Interviewer: The target is a UBN2 domain-containing protein from Hibiscus trionum, possibly a single domain of it, and the binder is a 73-residue minibinder.

Target sequence: MSSCKDAKEVWDKLEVTYEGTNEVNETKIGLLNLKYENFKMEPDEDVTNMFDRFSTITNELKGYGEIISEDKLVRKLLYSLPESWDSKKTAIIEAKNLKTLKLDELMGSLLTLEIMKK

Starting design: SDEELVELFEAGYRGHKAEHRALEARIEADVAAGRISEREALRRLARAQSTFFRKMRTLLEPIEAEQRRRRQQ

How does the starting design sit?

Designer: Every structure and outcome here is computed, and nothing has been measured. The binder lays two helices against a mostly helical face of the target. From helix 1, V6, F9 and Y13 cover the target's G108, L111 and I115, while K17 and R21 reach its acidic D104 and E105. From helix 2, F52, F53, M56 and L60 gather around the target's M107 and L111, and R57 forms a salt bridge with its D52.

Interviewer: Each round changes the binder and is compared with the incumbent, the best design so far. What happens with E10→Q and F53→T together?

Designer: The pair comes out behind in the prediction. In helix 1, E10 hydrogen-bonds to the target's T112, and in helix 2, F53 rests against its F51, S55 and M107. The variant cannot be placed reliably, so its contacts are unknown. Threonine would cover much less surface than the ring, but the two substitutions cannot be judged separately.

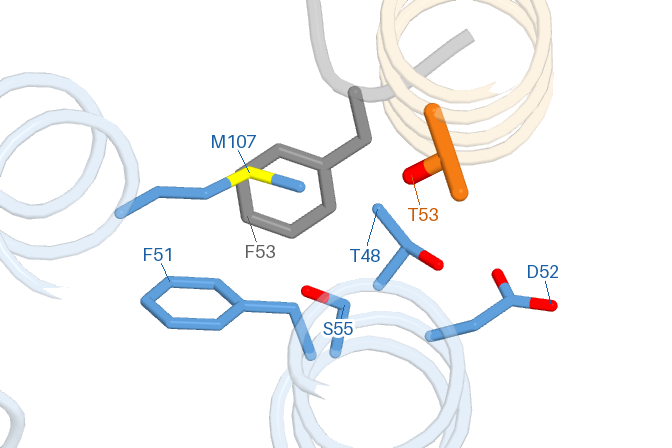
F53→T beside the target's F51, S55 and M107, with the old side chain gray, the new one orange and target residues blue, as in all the close-ups. These views use one predicted model apiece and draw its polar contacts as dashes; only those that persist from model to model count as bonds in the text.

Interviewer: What about Q67→V, late in helix 2?

Designer: It scores below the starting design. Q67 hydrogen-bonds to the backbone of the target's I115, and with valine the docking becomes uncertain. A short hydrocarbon side chain cannot make that bond, which is a plausible cause.

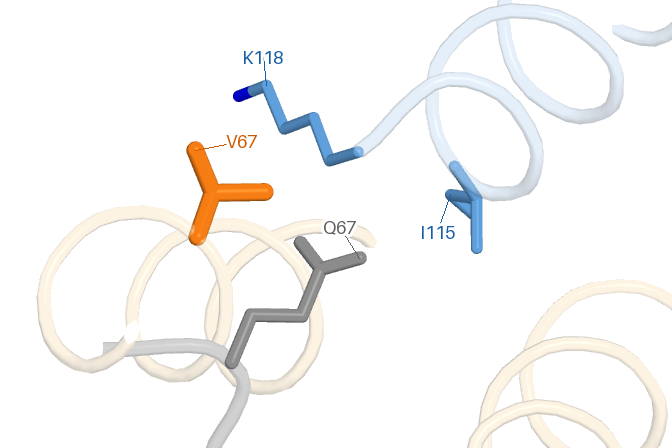
Q67→V with the target's I115 and K118.

Interviewer: And K17→I, in helix 1?

Designer: That is predicted to improve binding greatly, and it becomes the incumbent. K17 lies against the target's E105 and forms a salt bridge with it, whereas I17 sits against D104. Elsewhere, the binder's V6 gains contact with T112 and its R57 loses a hydrogen bond to T48. Exposed salt bridges often contribute little, so a compact nonpolar side chain may serve better here, even beside acidic residues.

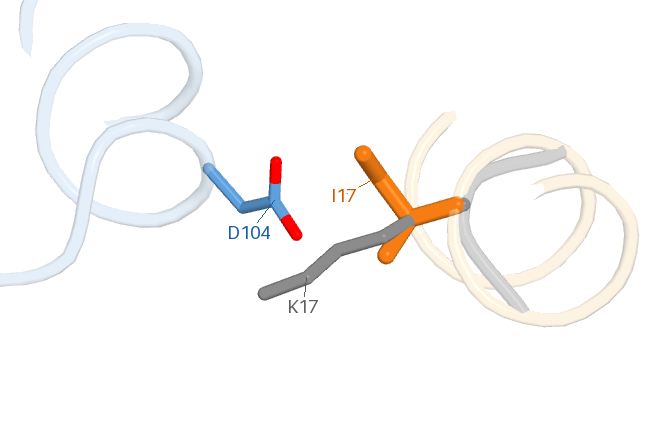
K17→I next to the target's D104.

Interviewer: How does Q67→M fare?

Designer: It comes out far behind the new incumbent in the prediction. The hydrogen bond from glutamine to the target's I115 backbone is impossible for methionine, and no dependable binding arrangement emerges. Methionine has a similar reach, which suggests that length alone is not enough.

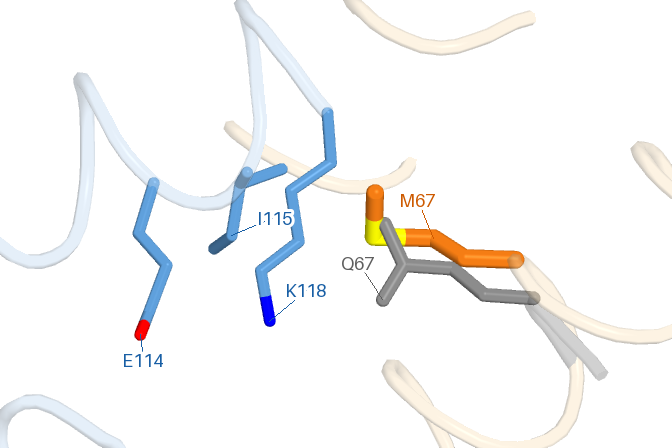
Q67→M near the target's E114, I115 and K118.

Interviewer: What do T58→I and L60→K do, both in helix 2?

Designer: Together they are predicted to be advantageous, and both are carried forward. L60 contacts the target's L111 and I115. K60 keeps the L111 contact, forms salt bridges with D46 and E114, and hydrogen-bonds to T48, while the binder's F9 loses touch with G108. Lysine's carbon chain and charged tip seem suited to this border between nonpolar and acidic surface. Position 58 has no consistent target contact before or after, but it could act indirectly, so the gain belongs to the pair.

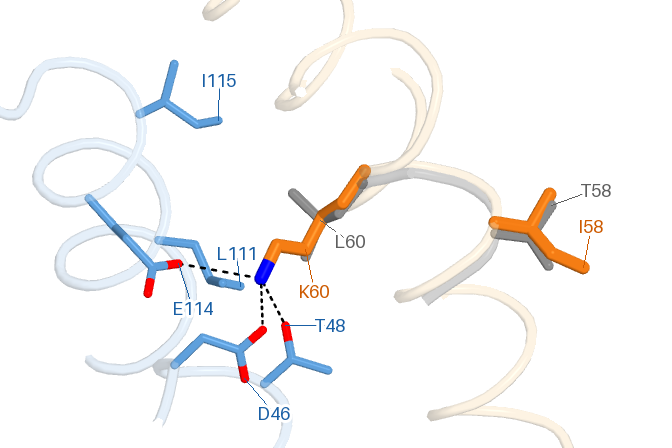
L60→K and T58→I, with the target's D46, T48, L111, E114 and I115.

Interviewer: What is the result for Q67→E?

Designer: It is predicted to be very damaging. Glutamine's bond to the target's I115 backbone disappears, and E67 only grazes I115 and K118. The shapes are nearly identical, but a charged glutamate cannot donate a hydrogen bond. That points to the amide's donor group as the useful feature.

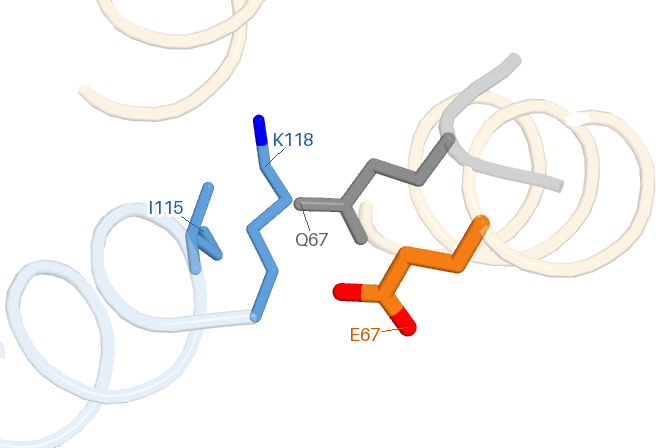
Q67→E beside the target's I115 and K118.

Interviewer: Suppose we combine Y13→R and F53→Y?

Designer: The variant scores far below the incumbent. In helix 1, Y13 hydrogen-bonds to the target's D104 backbone and covers M107, G108 and L111, while F53 now lies against F51, D52 and M107. The new complex is too uncertain to interpret. Both substitutions bring more polarity to largely nonpolar contacts, and either could be responsible.

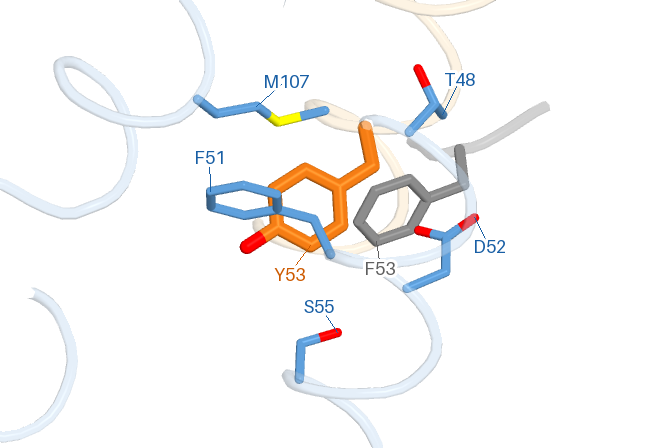
F53→Y among the target's T48, F51, D52, S55 and M107.

Interviewer: And R21→E, further along helix 1?

Designer: That is predicted to impair binding severely. R21 forms a salt bridge with the target's D104, and E21 puts a negative charge next to the same aspartate. Attraction turning into repulsion is the likely explanation.

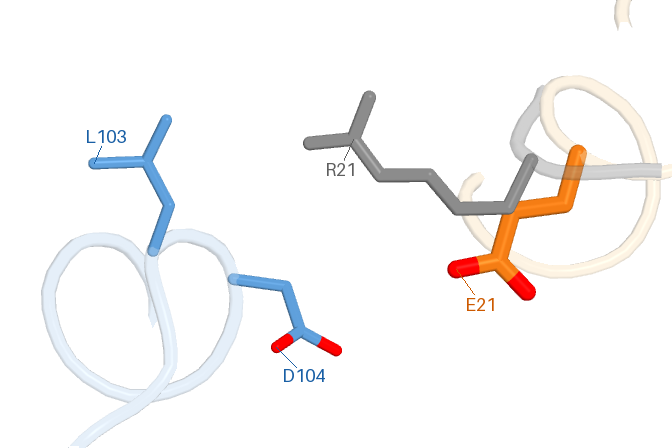
R21→E with the target's L103 and D104.

Interviewer: What does M56→F do in helix 2?

Designer: It falls far behind in the prediction. In this incumbent, M56 only brushes the target's T48 and L111, whereas F56 presses against M107 and L111. However, the binder's F52 loses its own contact with M107, and its Q49 loses a hydrogen bond to N59. The rigid ring may gain its place at its neighbours' expense.

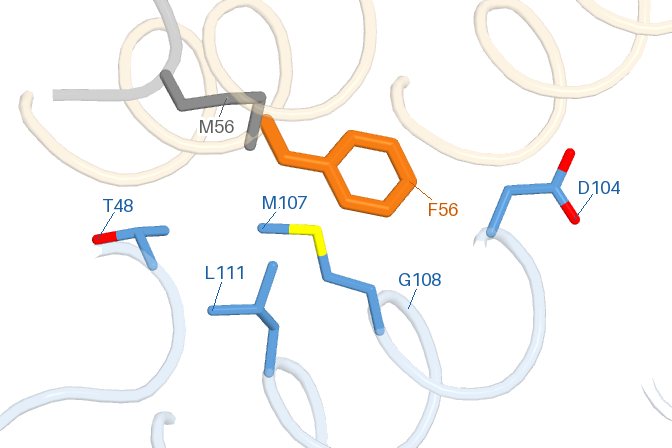
M56→F near the target's T48, M107 and L111.

Interviewer: How about L42→I, early in helix 2?

Designer: This one scores above the incumbent and replaces it. By this stage L42 makes only glancing contact with the target's N59, while I42 settles against K62. The two side chains are the same size, so the different branching may simply fit better against the lysine's carbon chain.

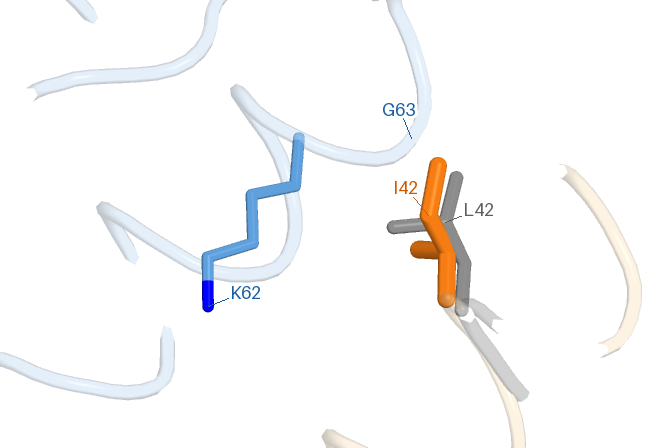
L42→I beside the target's K62 and G63.

Interviewer: What happens with E64→L, in helix 2?

Designer: It is predicted to be damaging. E64 sits near the like charge of the target's E114, but also forms a salt bridge with K118. Leucine removes both interactions and leans on I115, while the binder's E10 loses contact with T112. The salt bridge may be worth more than the repulsion costs.

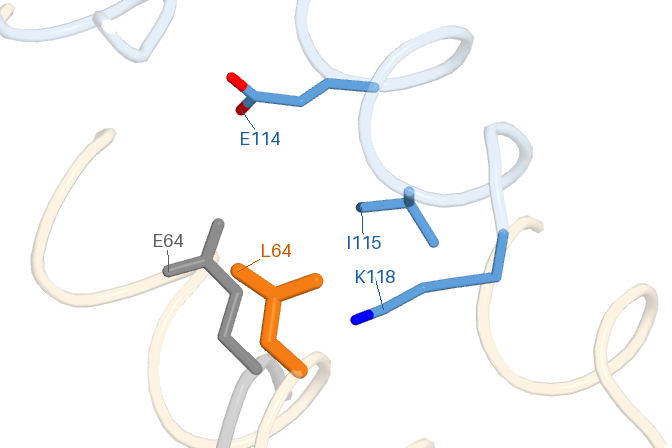
E64→L with the target's E114, I115 and K118.

Interviewer: And E64→L combined with S50→Q, also in helix 2?

Designer: That combination comes out far behind in the prediction. The bridge to the target's K118 is again absent, and this time L64 finds no lasting contact. Helix 1 rearranges its contacts: F9 and E10 stop packing against T112, and R21 against E105, though E10 and Y13 gain hydrogen bonds. The larger drop suggests that S50→Q adds a cost, but neither serine nor glutamine there holds a target contact that would explain it.

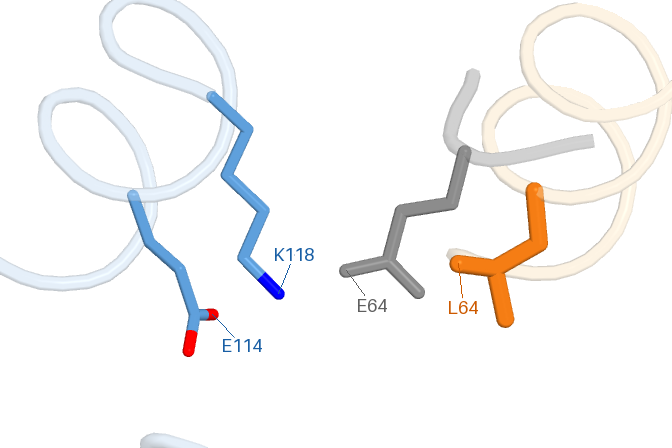
E64→L near the target's E114 and K118.

Interviewer: What about Q67→L with R71→M, near the end of helix 2?

Designer: The pair is predicted to impair binding greatly. Q67 bonds to the target's I115 backbone and rests on K118, whereas L67 hardly reaches I115. M71 makes fuller contact with K118 than R71 does, but the binder shifts, and helix 1 loses packing against T112 and E105. This fits the other results at position 67, though R71→M may contribute.

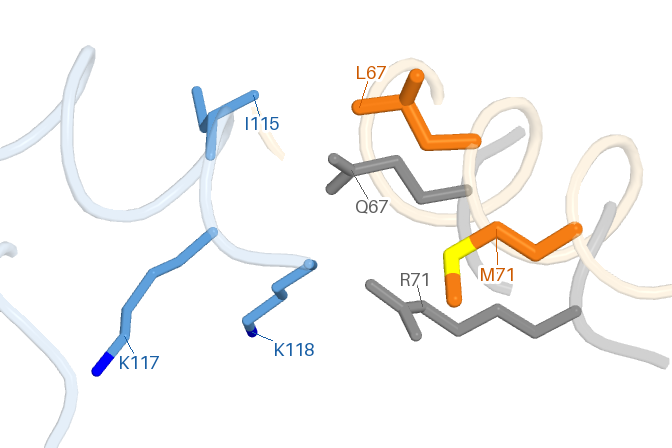
Q67→L and R71→M beside the target's I115, K117 and K118.

Interviewer: How does E10→K do?

Designer: It scores far below the incumbent. E10 lies against the target's T112, which K10 only skims. The binder's Y13 gains contacts, but F9 loses T112 and R21 loses its salt bridge to E105. Reversing the charge may unsettle how helix 1 sits, although the local contacts do not show why.

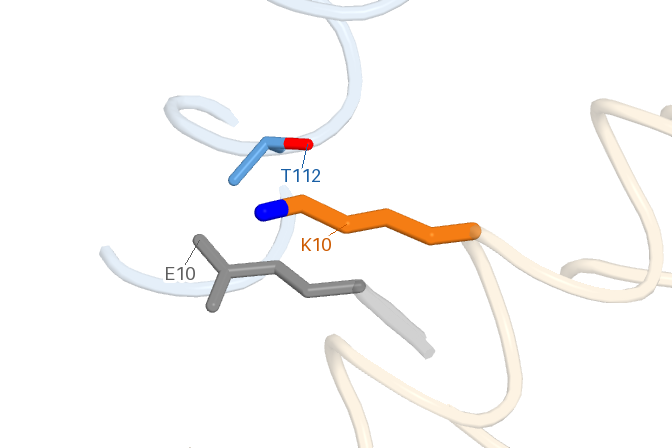
E10→K next to the target's T112.

Interviewer: And R21→T?

Designer: It comes out behind in the prediction. R21 now forms salt bridges with both D104 and E105 on the target, while T21 keeps no regular contact. Gains at the binder's V6 and Y13 come with losses at F9, E10 and F52. Threonine is short and uncharged, so it presumably gives up the attraction without adding glutamate's repulsion.

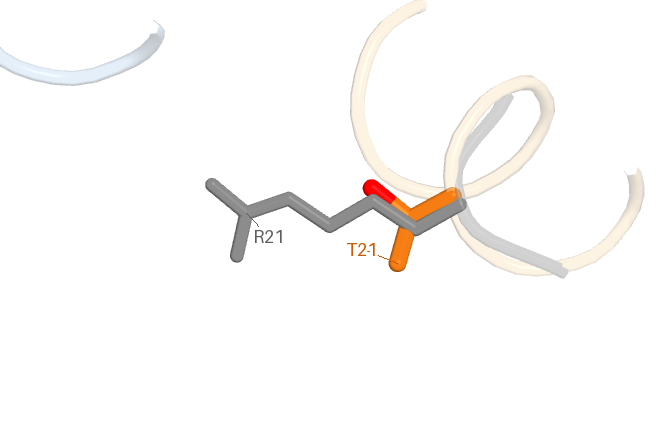
R21→T, with no target residue near enough to be drawn.

Interviewer: What do E10→K and F53→Y give together?

Designer: They are predicted to be highly damaging. In the incumbent, E10 contacts the target's T112 and F53 contacts its F51, D52, S55 and M107, but the variant has no trustworthy placement. E10→K already causes a large drop alone, so this says little about tyrosine.

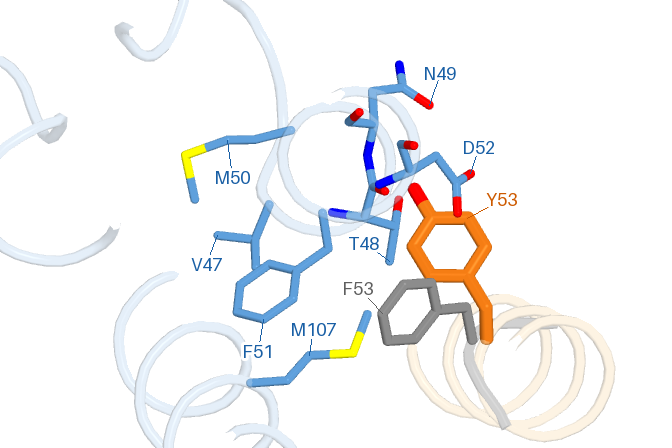
F53→Y near the target's T48, F51, D52 and M107.

Interviewer: What about D2→N, at the start of helix 1, with I42→A?

Designer: The pair is predicted to be tolerated, scoring about level, and the incumbent stays. D2 has no persistent contact, whereas N2 touches the target's M116 and hydrogen-bonds to the backbone of M116 and K118. The binder's E3 and V6 also reach M116. Meanwhile, A42 keeps little of isoleucine's contact with K62. A gain at one end may offset a loss at the other, but neither substitution is tested alone.

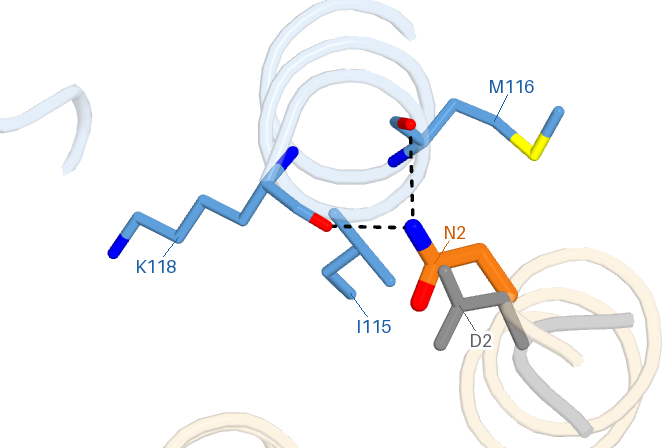
D2→N with the target's I115, M116 and K118.

Interviewer: How does R21→Y turn out?

Designer: It lands far behind in the prediction. Y21 lies against the target's K102, giving up arginine's salt bridges to D104 and E105. As with glutamate and threonine, the missing positive charge is a likely cause, and the ring's contact does not appear to compensate.

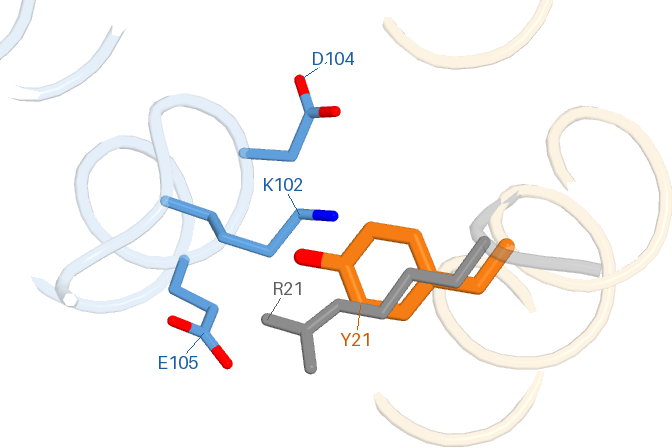
R21→Y beside the target's K102, D104 and E105.

Interviewer: And F53→M?

Designer: That is predicted to impair binding sharply. M53 touches the target's T48 and D52, but leaves the F51, S55 and M107 that the ring covers. The binder's R57 also loses its hydrogen bond to T48, and F9 and E10 lose packing against T112. Methionine is nonpolar too, so the ring's broad, flat shape seems to matter.

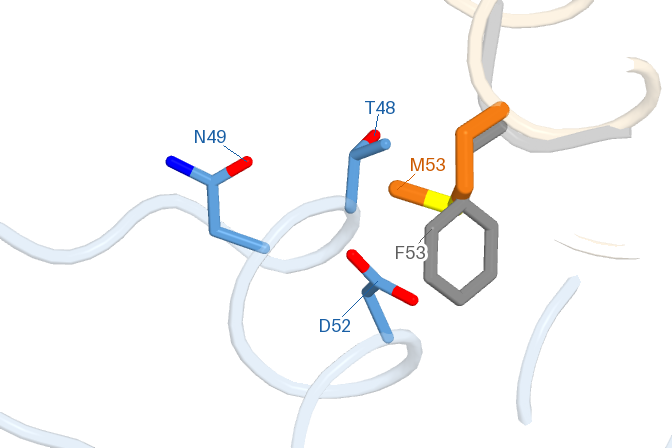
F53→M near the target's T48, N49 and D52.

Interviewer: Which design is best overall?

Designer: The one carrying K17→I, T58→I, L60→K and L42→I. It scores far above the start, and its interface is modelled with confidence.

Final design: SDEELVELFEAGYRGHIAEHRALEARIEADVAAGRISEREAIRRLARAQSTFFRKMRILKEPIEAEQRRRRQQ

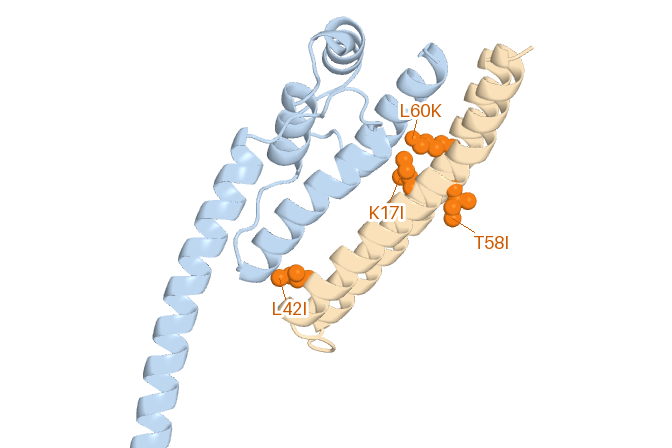
The whole final complex, with the target pale blue, the binder pale orange and the side chains that differ from the start as orange spheres.

Interviewer: What does this target want from a binder?

Designer: The predictions favor a nonpolar centre over the target's M107, G108, L111 and I115, supplied by the binder's F9, Y13, F52, F53, M56 and I63. Within it, they prefer phenylalanine to methionine at 53, but methionine to phenylalanine at 56. They also favor isoleucine at 17, against the target's D104 and E105, and at 42, against its K62.

Around that centre, they favor matched polar groups. The binder's R21 meets the target's D104 and E105, R57 meets D52, E64 meets K118, and Q67 bonds to the I115 backbone. K60 bridges to D46 and E114, though its benefit is only seen together with I58.

They disfavor removing the positive charge at 21, putting lysine at 10, and trading the amide at 67 or the acid at 64 for a nonpolar side chain. They also disfavor an acid at 67. New contacts alone are a poor guide, since several substitutions gain one, lose others and come out behind in the prediction.